Student: What surface does this antibody Fv cover?

Tutor: A patch of strands, loops and a helix on a SUI1 domain-containing protein from Pyramidobacter, mixing charged and hydrophobic side chains. The structures here are models, so every effect on binding is computed rather than measured.

Student: The target sequence is: MGLSREPARLSAKEPSRADAEPARDHALETAPLRLFLERKGRSGKNVTRLAGLPSGERSSRLVKELKQNLGCGAAIEEEDVFFQGDQRARLSKLLKDLGARNVKIV

The starting design is: VH: EVQLVQSGAEVKKPGESLKISCKGSGYKFPYYYVGWVRQMPGKGLEWMGVIDPSDSEIRYSPSFQGQVTISADKSISTAYLQWSSLKASDTAMYYCARVKIYGSGYTYFGKMDVWGKGTTVTVSS VL: QSVLTQPPSASGTPGQRVTISCSGSSSNIGGSDVYWYQQLPGTAPKLFIYRNNKRPSGVPDRFSGSKSGTSASLAISGLRSEDEADYYCAAGDISLGAGVFGTGTKVTVL

This is the structural model for those sequences.
Amino acid sequence: MGLSREPARLSAKEPSRADAEPARDHALETAPLRLFLERKGRSGKNVTRLAGLPSGERSSRLVKELKQNLGCGAAIEEEDVFFQGDQRARLSKLLKDLGARNVKIV
Amino acid sequence: EVQLVQSGAEVKKPGESLKISCKGSGYKFPYYYVGWVRQMPGKGLEWMGVIDPSDSEIRYSPSFQGQVTISADKSISTAYLQWSSLKASDTAMYYCARVKIYGSGYTYFGKMDVWGKGTTVTVSS
Amino acid sequence: QSVLTQPPSASGTPGQRVTISCSGSSSNIGGSDVYWYQQLPGTAPKLFIYRNNKRPSGVPDRFSGSKSGTSASLAISGLRSEDEADYYCAAGDISLGAGVFGTGTKVTVL
Repeated sequence: MGLSREPARLSAKEPSRADAEPARDHALETAPLRLFLERKGRSGKNVTRLAGLPSGERSSRLVKELKQNLGCGAAIEEEDVFFQGDQRARLSKLLKDLGARNVKIV
Repeated sequence: EVQLVQSGAEVKKPGESLKISCKGSGYKFPYYYVGWVRQMPGKGLEWMGVIDPSDSEIRYSPSFQGQVTISADKSISTAYLQWSSLKASDTAMYYCARVKIYGSGYTYFGKMDVWGKGTTVTVSS
Repeated sequence: QSVLTQPPSASGTPGQRVTISCSGSSSNIGGSDVYWYQQLPGTAPKLFIYRNNKRPSGVPDRFSGSKSGTSASLAISGLRSEDEADYYCAAGDISLGAGVFGTGTKVTVL
């Protein structure tokens, strides 16, 4: 299970602190993450909806990290994250690189 | 309008089989889990389990594992609850609900924001 | 099987504030979000609070939720006769790998 902002591990997410690695992200690891392809807005453009994110500030940091790695726009709406385009495969790989273990493409 | 329409009331004898249904409309059925909740007469709510209709992955409460079967047919937007051999203690109201799961813990628990009206099951000799 | 413990009843007069406690453990409320459901007599439950303190559209703002440690609370301010119902808390339980409901509280408006 792996994902990254190139390199192999998600290097965009580097733990800090005196090498005190933050505890393994148990919430992300177990979260039942789901990736949906949807058509939204008046134009019917493809968006990818990511659902199942854990509570807390780490989800906000995660979203910023995912946006940076994908190089596309994203918005949070009703606690889901909407990415421009069909990003399901790329997001699945990135999330797994970050430690997610329960990711499904729907 | 988002709706879950449940099959009608059932009166059965012990030992008989039964399959009750929950049909979703007004939303993308495979995009939400379906949960089942039992309420015995005069008692509280009991979480029985959920199913992901997109791939039929099921999670049962330990209390109901092996006692009922949850299934779904996403082609007709329908989830089912089924018994192979009913007991008098299965007499209850059974609700289905649409579930949005929020992460963590493999609990498969979340917001049950739309409920069916329930199916009354009576099992008596 | 683990359940979340609620007082069996609570009461108040119109206009008063009523609170309902929900007591759990580290495996459920301590590590998971809390949900609250109202069940009017003879009807299906209805979601009133999700993720500890959020209200769905259409639920009056006199209903509020909170959580601290392994306990949660639902508060009804400005109690009205239509609030007479059963109320259930709910949460995921990581030890069970399943959802659990509270024991239920009947709210009576005097």

Tutor: Numbering is sequential along each chain. Binder residues carry VH or VL; unlabelled residues belong to the target.

Student: Trial 1 is VH Y33V + VH S54M + VL Y50F. What happens?

Tutor: VH Y33 hydrogen-bonds to R34, while VH S54 grazes V106 and VL Y50 grazes E79. Predicted affinity decreases sharply. No reliable pose emerges, so the cause is unclear.

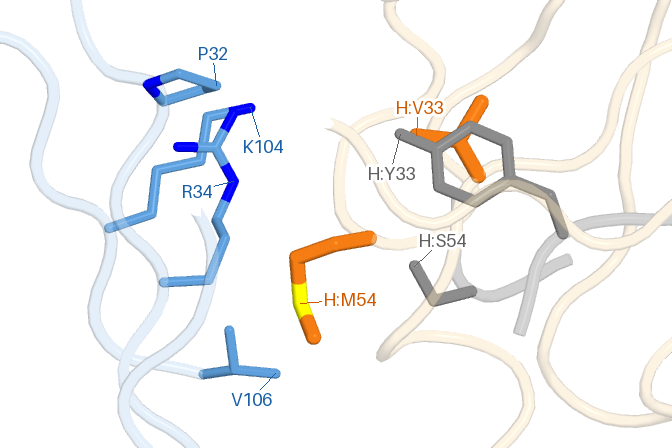
VH Y33V and VH S54M near R34 and V106, with old side chains gray, new ones orange and target residues blue. Dashes in these pictures mark polar contacts in a single prediction; some don't hold up in repeat predictions, and the text doesn't count them.

Student: And trial 2, VH Y31S + VH Y102R + VH S104G?

Tutor: VH Y31 lies against F36, E38 and V106 and hydrogen-bonds to the L37 backbone. VH Y102 hydrogen-bonds to E79, and VH S104 touches A27. This ranks far worse, with uncertain placement. Removing two aromatic rings may cost too much packing.

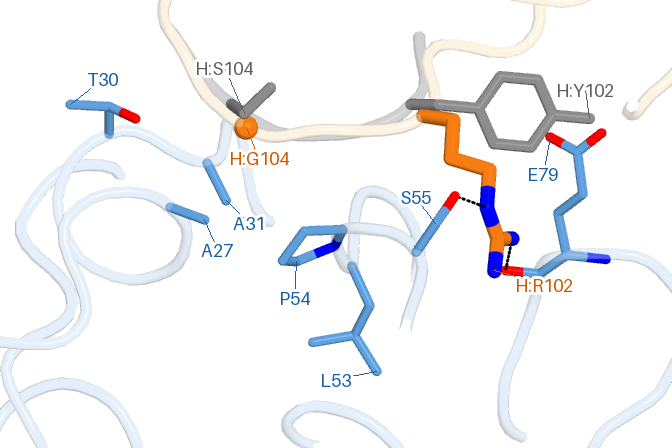
VH Y102R and VH S104G near A27, S55 and E79.

Student: What about VH V99T in trial 3?

Tutor: VH V99, in CDR-H3, has no lasting target contact. Computed binding goes up, and this becomes the parent sequence. Threonine makes no steady contact either, but VH D55 now rests against K104 and VH Y108 against P32, suggesting an indirect effect on loop shape.

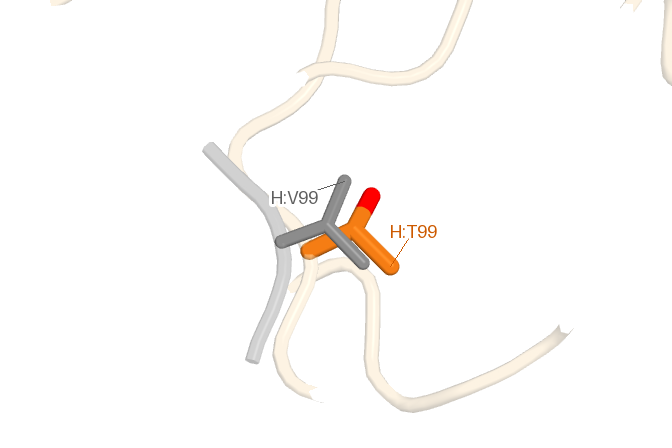
VH V99T, with no target residue close enough to show.

Student: Trial 4 brings VH Y102N + VH G103R + VH S104D.

Tutor: VH Y102 engages E79, VH G103 pairs backbones with G52, and VH S104 brushes T30. The predicted loss is large, leaving no dependable pose. Perhaps that close backbone approach needs glycine, though its mutation is not isolated.

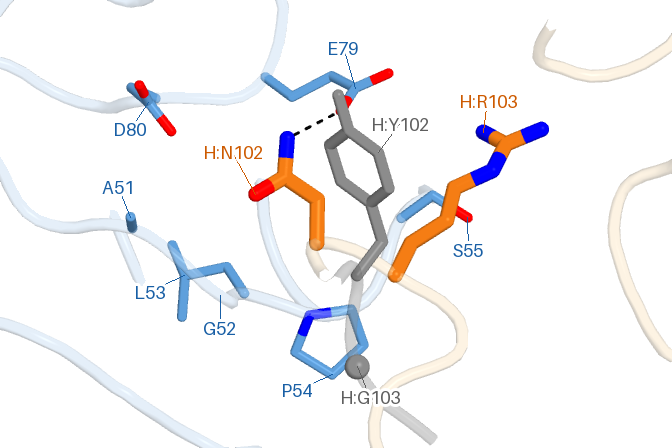
VH G103R and VH Y102N near G52 and E79.

Student: How does trial 5, VH Y32W + VH S54D + VH K100R, fare?

Tutor: VH Y32 lacks a steady contact, VH S54 grazes V106, and VH K100 forms a salt bridge with D80 near the like-charged R49. It ranks far worse. The placement is too uncertain to explain why.

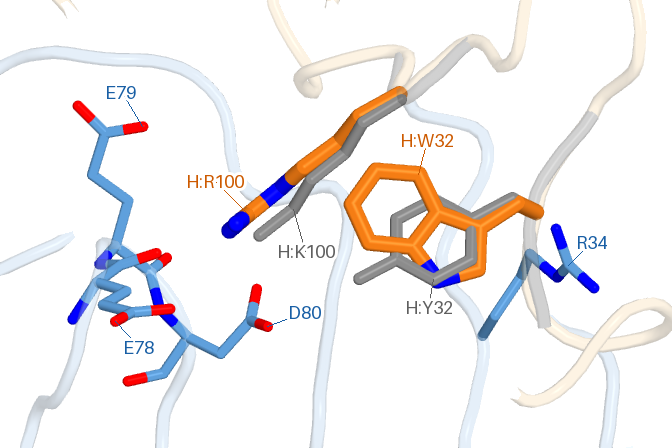
VH K100R and VH Y32W, overlaid on the earlier pose, near R34 and D80.

Student: And VH Y31R + VH D52I + VH Y108R in trial 6?

Tutor: VH Y31 covers F36, VH D52 bridges to R34 and K104, and VH Y108 meets P32 and hydrogen-bonds to N102. Computed binding goes down steeply, without a settled pose. Adding arginines while removing an acid probably suits this basic patch poorly.

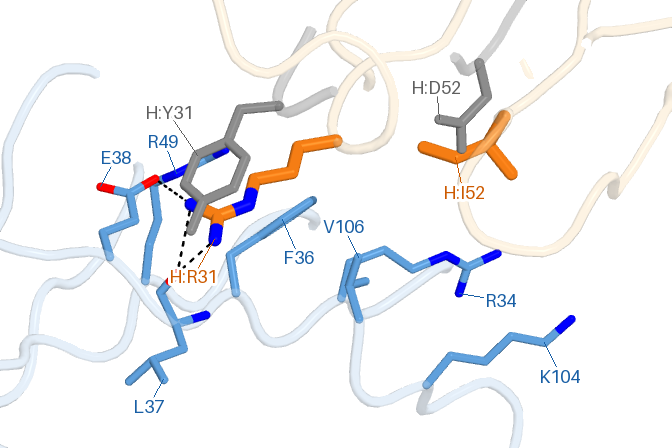
VH Y31R and VH D52I near R34, F36 and K104.

Student: Trial 7 is VH D55S alone.

Tutor: This CDR-H2 aspartate lies against K104 in a salt bridge. The predicted effect is strongly negative, and the pose becomes unreliable. Serine is uncharged, so that charge pair likely matters greatly.

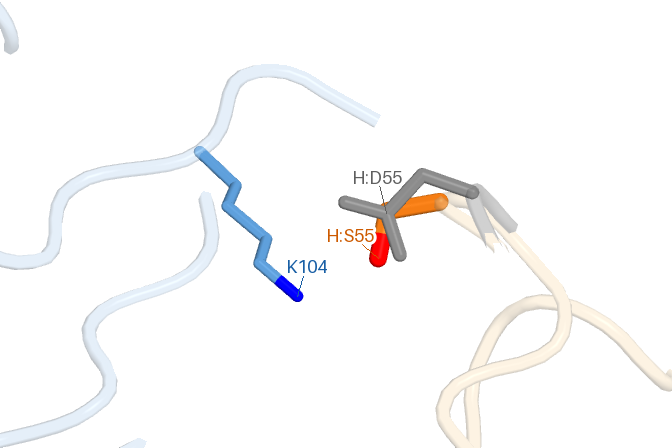
VH D55S, overlaid on the earlier pose, near K104.

Student: What comes of trial 8, VH Y31M + VH G105N + VH Y108L?

Tutor: VH Y31 covers F36, VH G105 skims T30, and VH Y108 contacts P32 and N102. Predicted affinity decreases greatly, with no trustworthy placement. Leucine cannot supply tyrosine's hydroxyl, which may contribute.

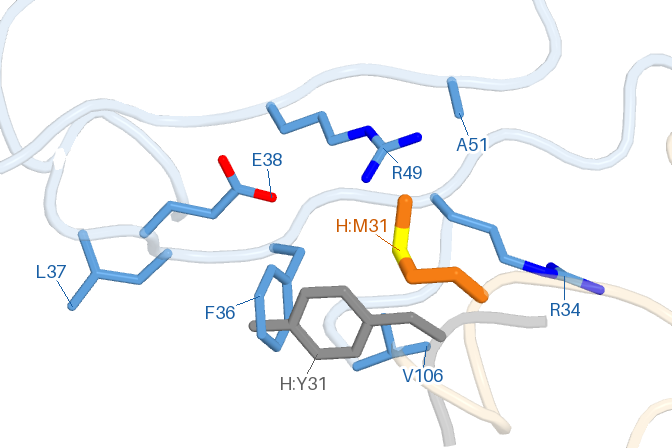
VH Y31M near F36, E38 and V106.

Student: Trial 9 combines VH D52V + VH D55E + VL R51Y.

Tutor: Both aspartates pair with K104, VH D52 also with R34, and VL R51 with E79. The variant ranks far worse and has no clear pose. Keeping an acid at VH 55 apparently cannot rescue this combination.

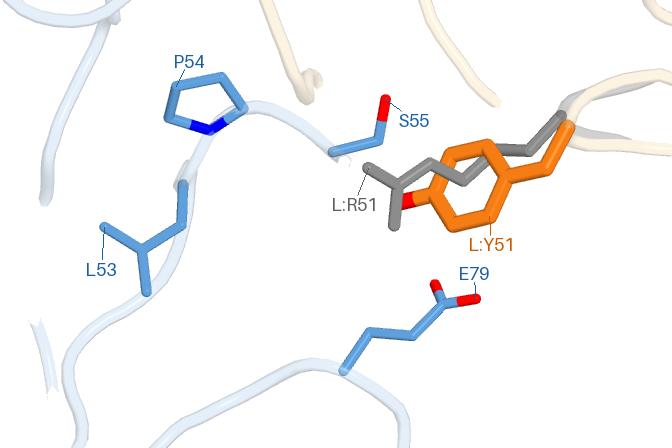
VL R51Y, overlaid on the earlier pose, near S55 and E79.

Student: What about trial 11's predecessor, trial 10, with VH Y31I + VH Y102M + VH G105D?

Tutor: VH Y31 sits on F36, VH Y102 on E79, and VH G105 just reaches T30. There is a large predicted loss. Without a dependable pose, the contacts offer no explanation.

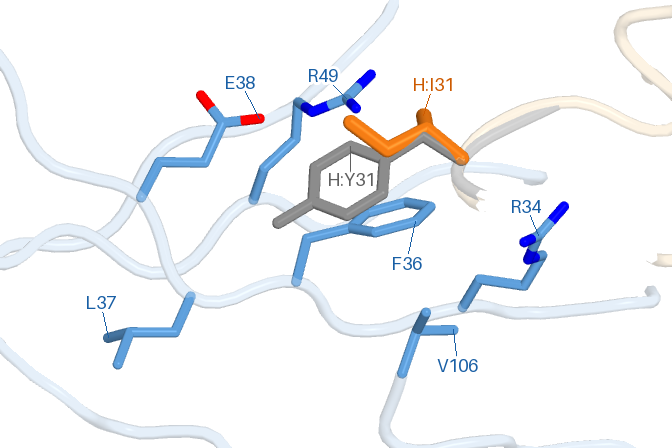
VH Y31I, overlaid on the earlier pose, near F36 and R49.

Student: And trial 11, VH P30Y + VH D52L + VH I101F?

Tutor: VH P30 grazes V106, VH D52 pairs with R34 and K104, and VH I101 rests on P32. Computed binding goes down. VH Y30 brushes F36, VH L52 packs against it, and VH F101 keeps P32. Hydrophobic contact seems a poor exchange for the salt bridges.

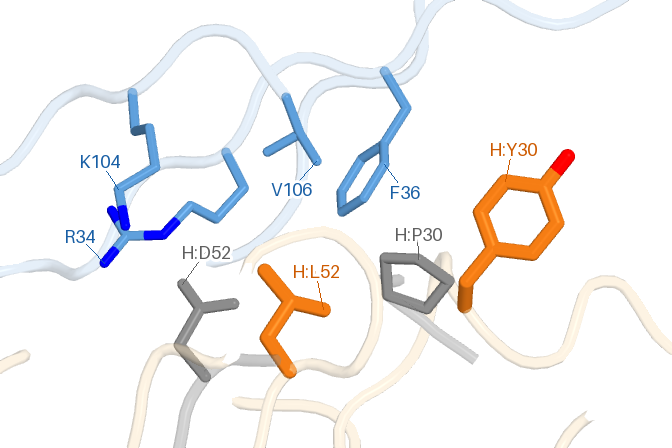
VH D52L and VH P30Y near R34, F36 and K104.

Student: Trial 12 is VH Y31V + VH E57D + VL R51I.

Tutor: VH Y31 covers F36, E38 and V106, VH E57 pairs with K104, and VL R51 touches S55 and pairs with E79. Predicted affinity increases, and all three enter the parent sequence. VH V31 packs against F36 and R49, its backbone hydrogen-bonding to R34. VH D57 retains K104, while VL I51 only grazes S55 and VH K111 picks up a salt bridge to E79.

Valine may let CDR-H1 sit closer. Yet the similar isoleucine appears in a losing combination, so the accompanying mutations probably matter.

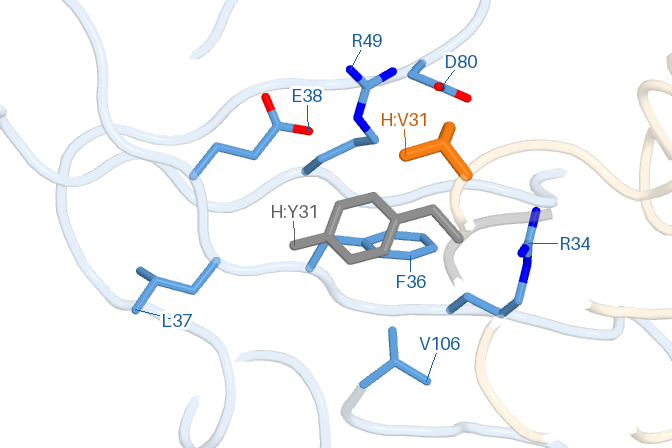
VH Y31V near R34, F36 and R49.

Student: How about VH I101V + VH Y102I + VL G31S in trial 13?

Tutor: VH I101 now only brushes P32 and G52, VH Y102 touches S55 and hydrogen-bonds to E79, and VL G31 has no steady contact. This ranks better and becomes the parent sequence. VH V101 settles against P32 and VH I102 against P54 and S55, while VH G105 pairs backbones with T30. VL S31 gains no lasting contact. Smaller aliphatic side chains plausibly fit these nonpolar proline rings, though no mutation is isolated.

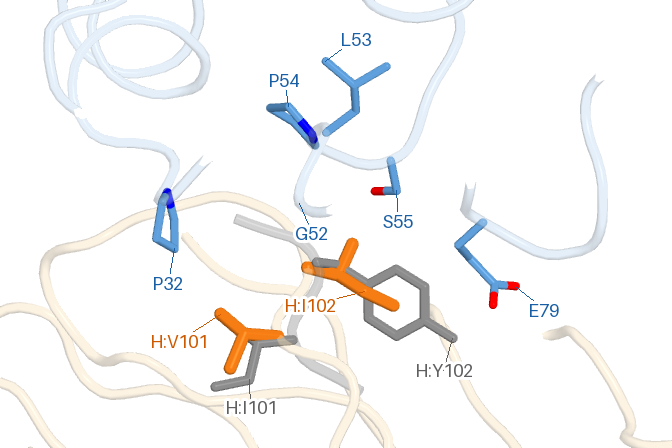
VH Y102I and VH I101V near P32, P54 and S55.

Student: Trial 14 makes VH D52T + VH S54G + VH I102L.

Tutor: VH D52 holds R34 and K104, VH S54 meets V106, and VH I102 covers P54 and S55. The predicted effect is negative. VH T52 and VH G54 lack steady contacts, and VH L102 shifts to E79. VH D55 and VH D57 gain salt bridges to R34, apparently without fully compensating.

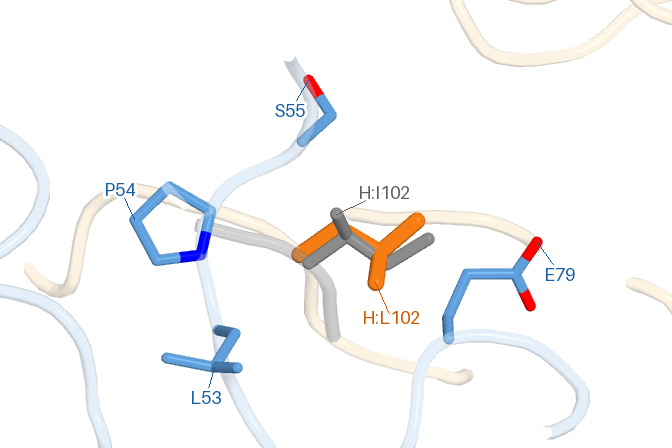
VH I102L near P54, S55 and E79.

Student: What does VL S32N do in trial 15?

Tutor: This CDR-L1 serine has no persistent target contact. Computed binding stays about level, and the parent sequence is kept. Asparagine makes none either, which probably explains it.

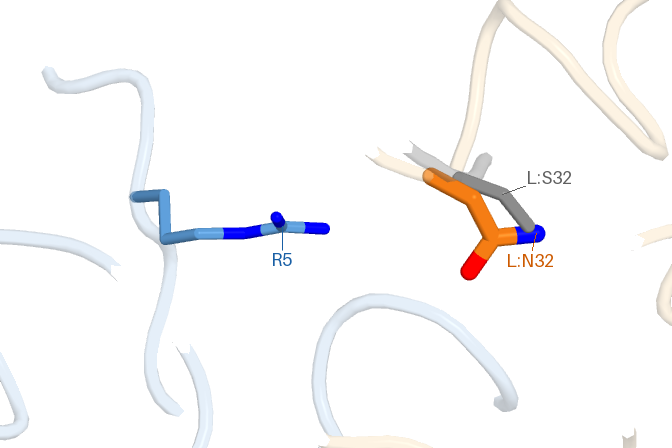
VL S32N near R5.

Student: And trial 16, VH K28L + VH P30R + VH Y33F?

Tutor: VH K28 forms a salt bridge with E38, the VH P30 backbone hydrogen-bonds to R34, and VH Y33 leans on R34. Predicted affinity decreases. VH L28 and VH R30 make only glancing contacts, and VH F33 rests on P32. VH V31 loses its bond to R34 and VH D52 its bridge to K104, suggesting the surrounding network loosens.

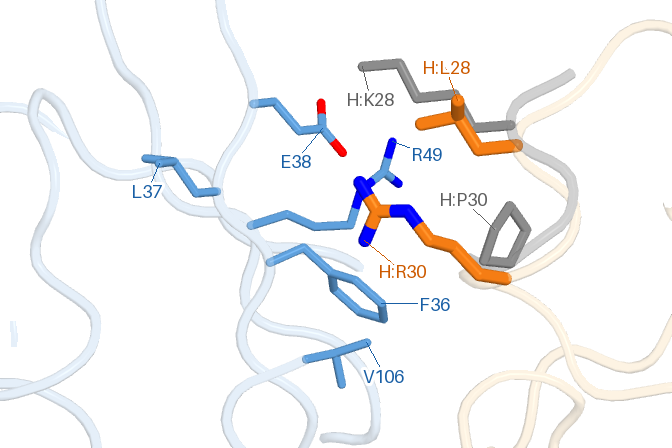
VH K28L and VH P30R near F36, E38 and R49.

Student: Which design is best overall?

Tutor: That of trial 13, which ranks far better than the start and has a confidently modelled interface. It carries VH Y31V + VH E57D + VH V99T + VH I101V + VH Y102I + VL G31S + VL R51I.

Its sequence is: VH: EVQLVQSGAEVKKPGESLKISCKGSGYKFPVYYVGWVRQMPGKGLEWMGVIDPSDSDIRYSPSFQGQVTISADKSISTAYLQWSSLKASDTAMYYCARTKVIGSGYTYFGKMDVWGKGTTVTVSS VL: QSVLTQPPSASGTPGQRVTISCSGSSSNIGSSDVYWYQQLPGTAPKLFIYINNKRPSGVPDRFSGSKSGTSASLAISGLRSEDEADYYCAAGDISLGAGVFGTGTKVTVL

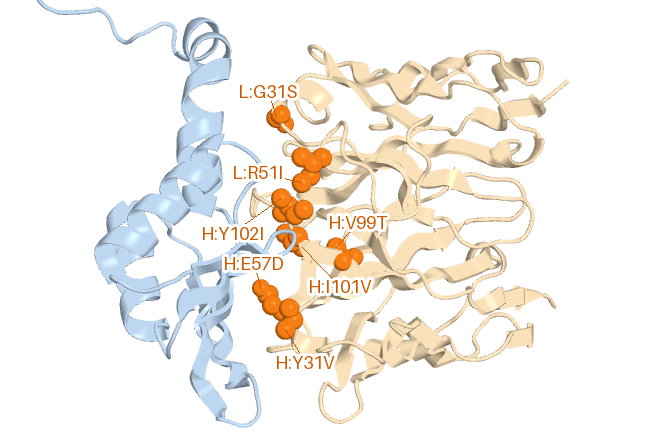
The final complex, with the target pale blue, the binder pale orange and side chains differing from the start as orange spheres.

Student: So what does this target want from a binder?

Tutor: The predictions favor aspartates at VH 52, 55 and 57 facing K104, with VH D52 also holding R34. Lysines at VH 28, 100 and 111 complement E38, D80 and E79, respectively.

They also favor compact hydrophobic residues, though only combinations support this: VH V31 on F36, VH V101 on P32 and VH I102 on P54. Threonine at VH 99 helps, apparently indirectly. The best model keeps VH G103 and VH G105 for backbone pairing, VH Y33 against R34, and VH Y108 reaching P32 and N102.

The predictions argue against neutralizing the CDR-H2 acids and, less certainly, against enlarging those glycines or adding arginines near the basic patch.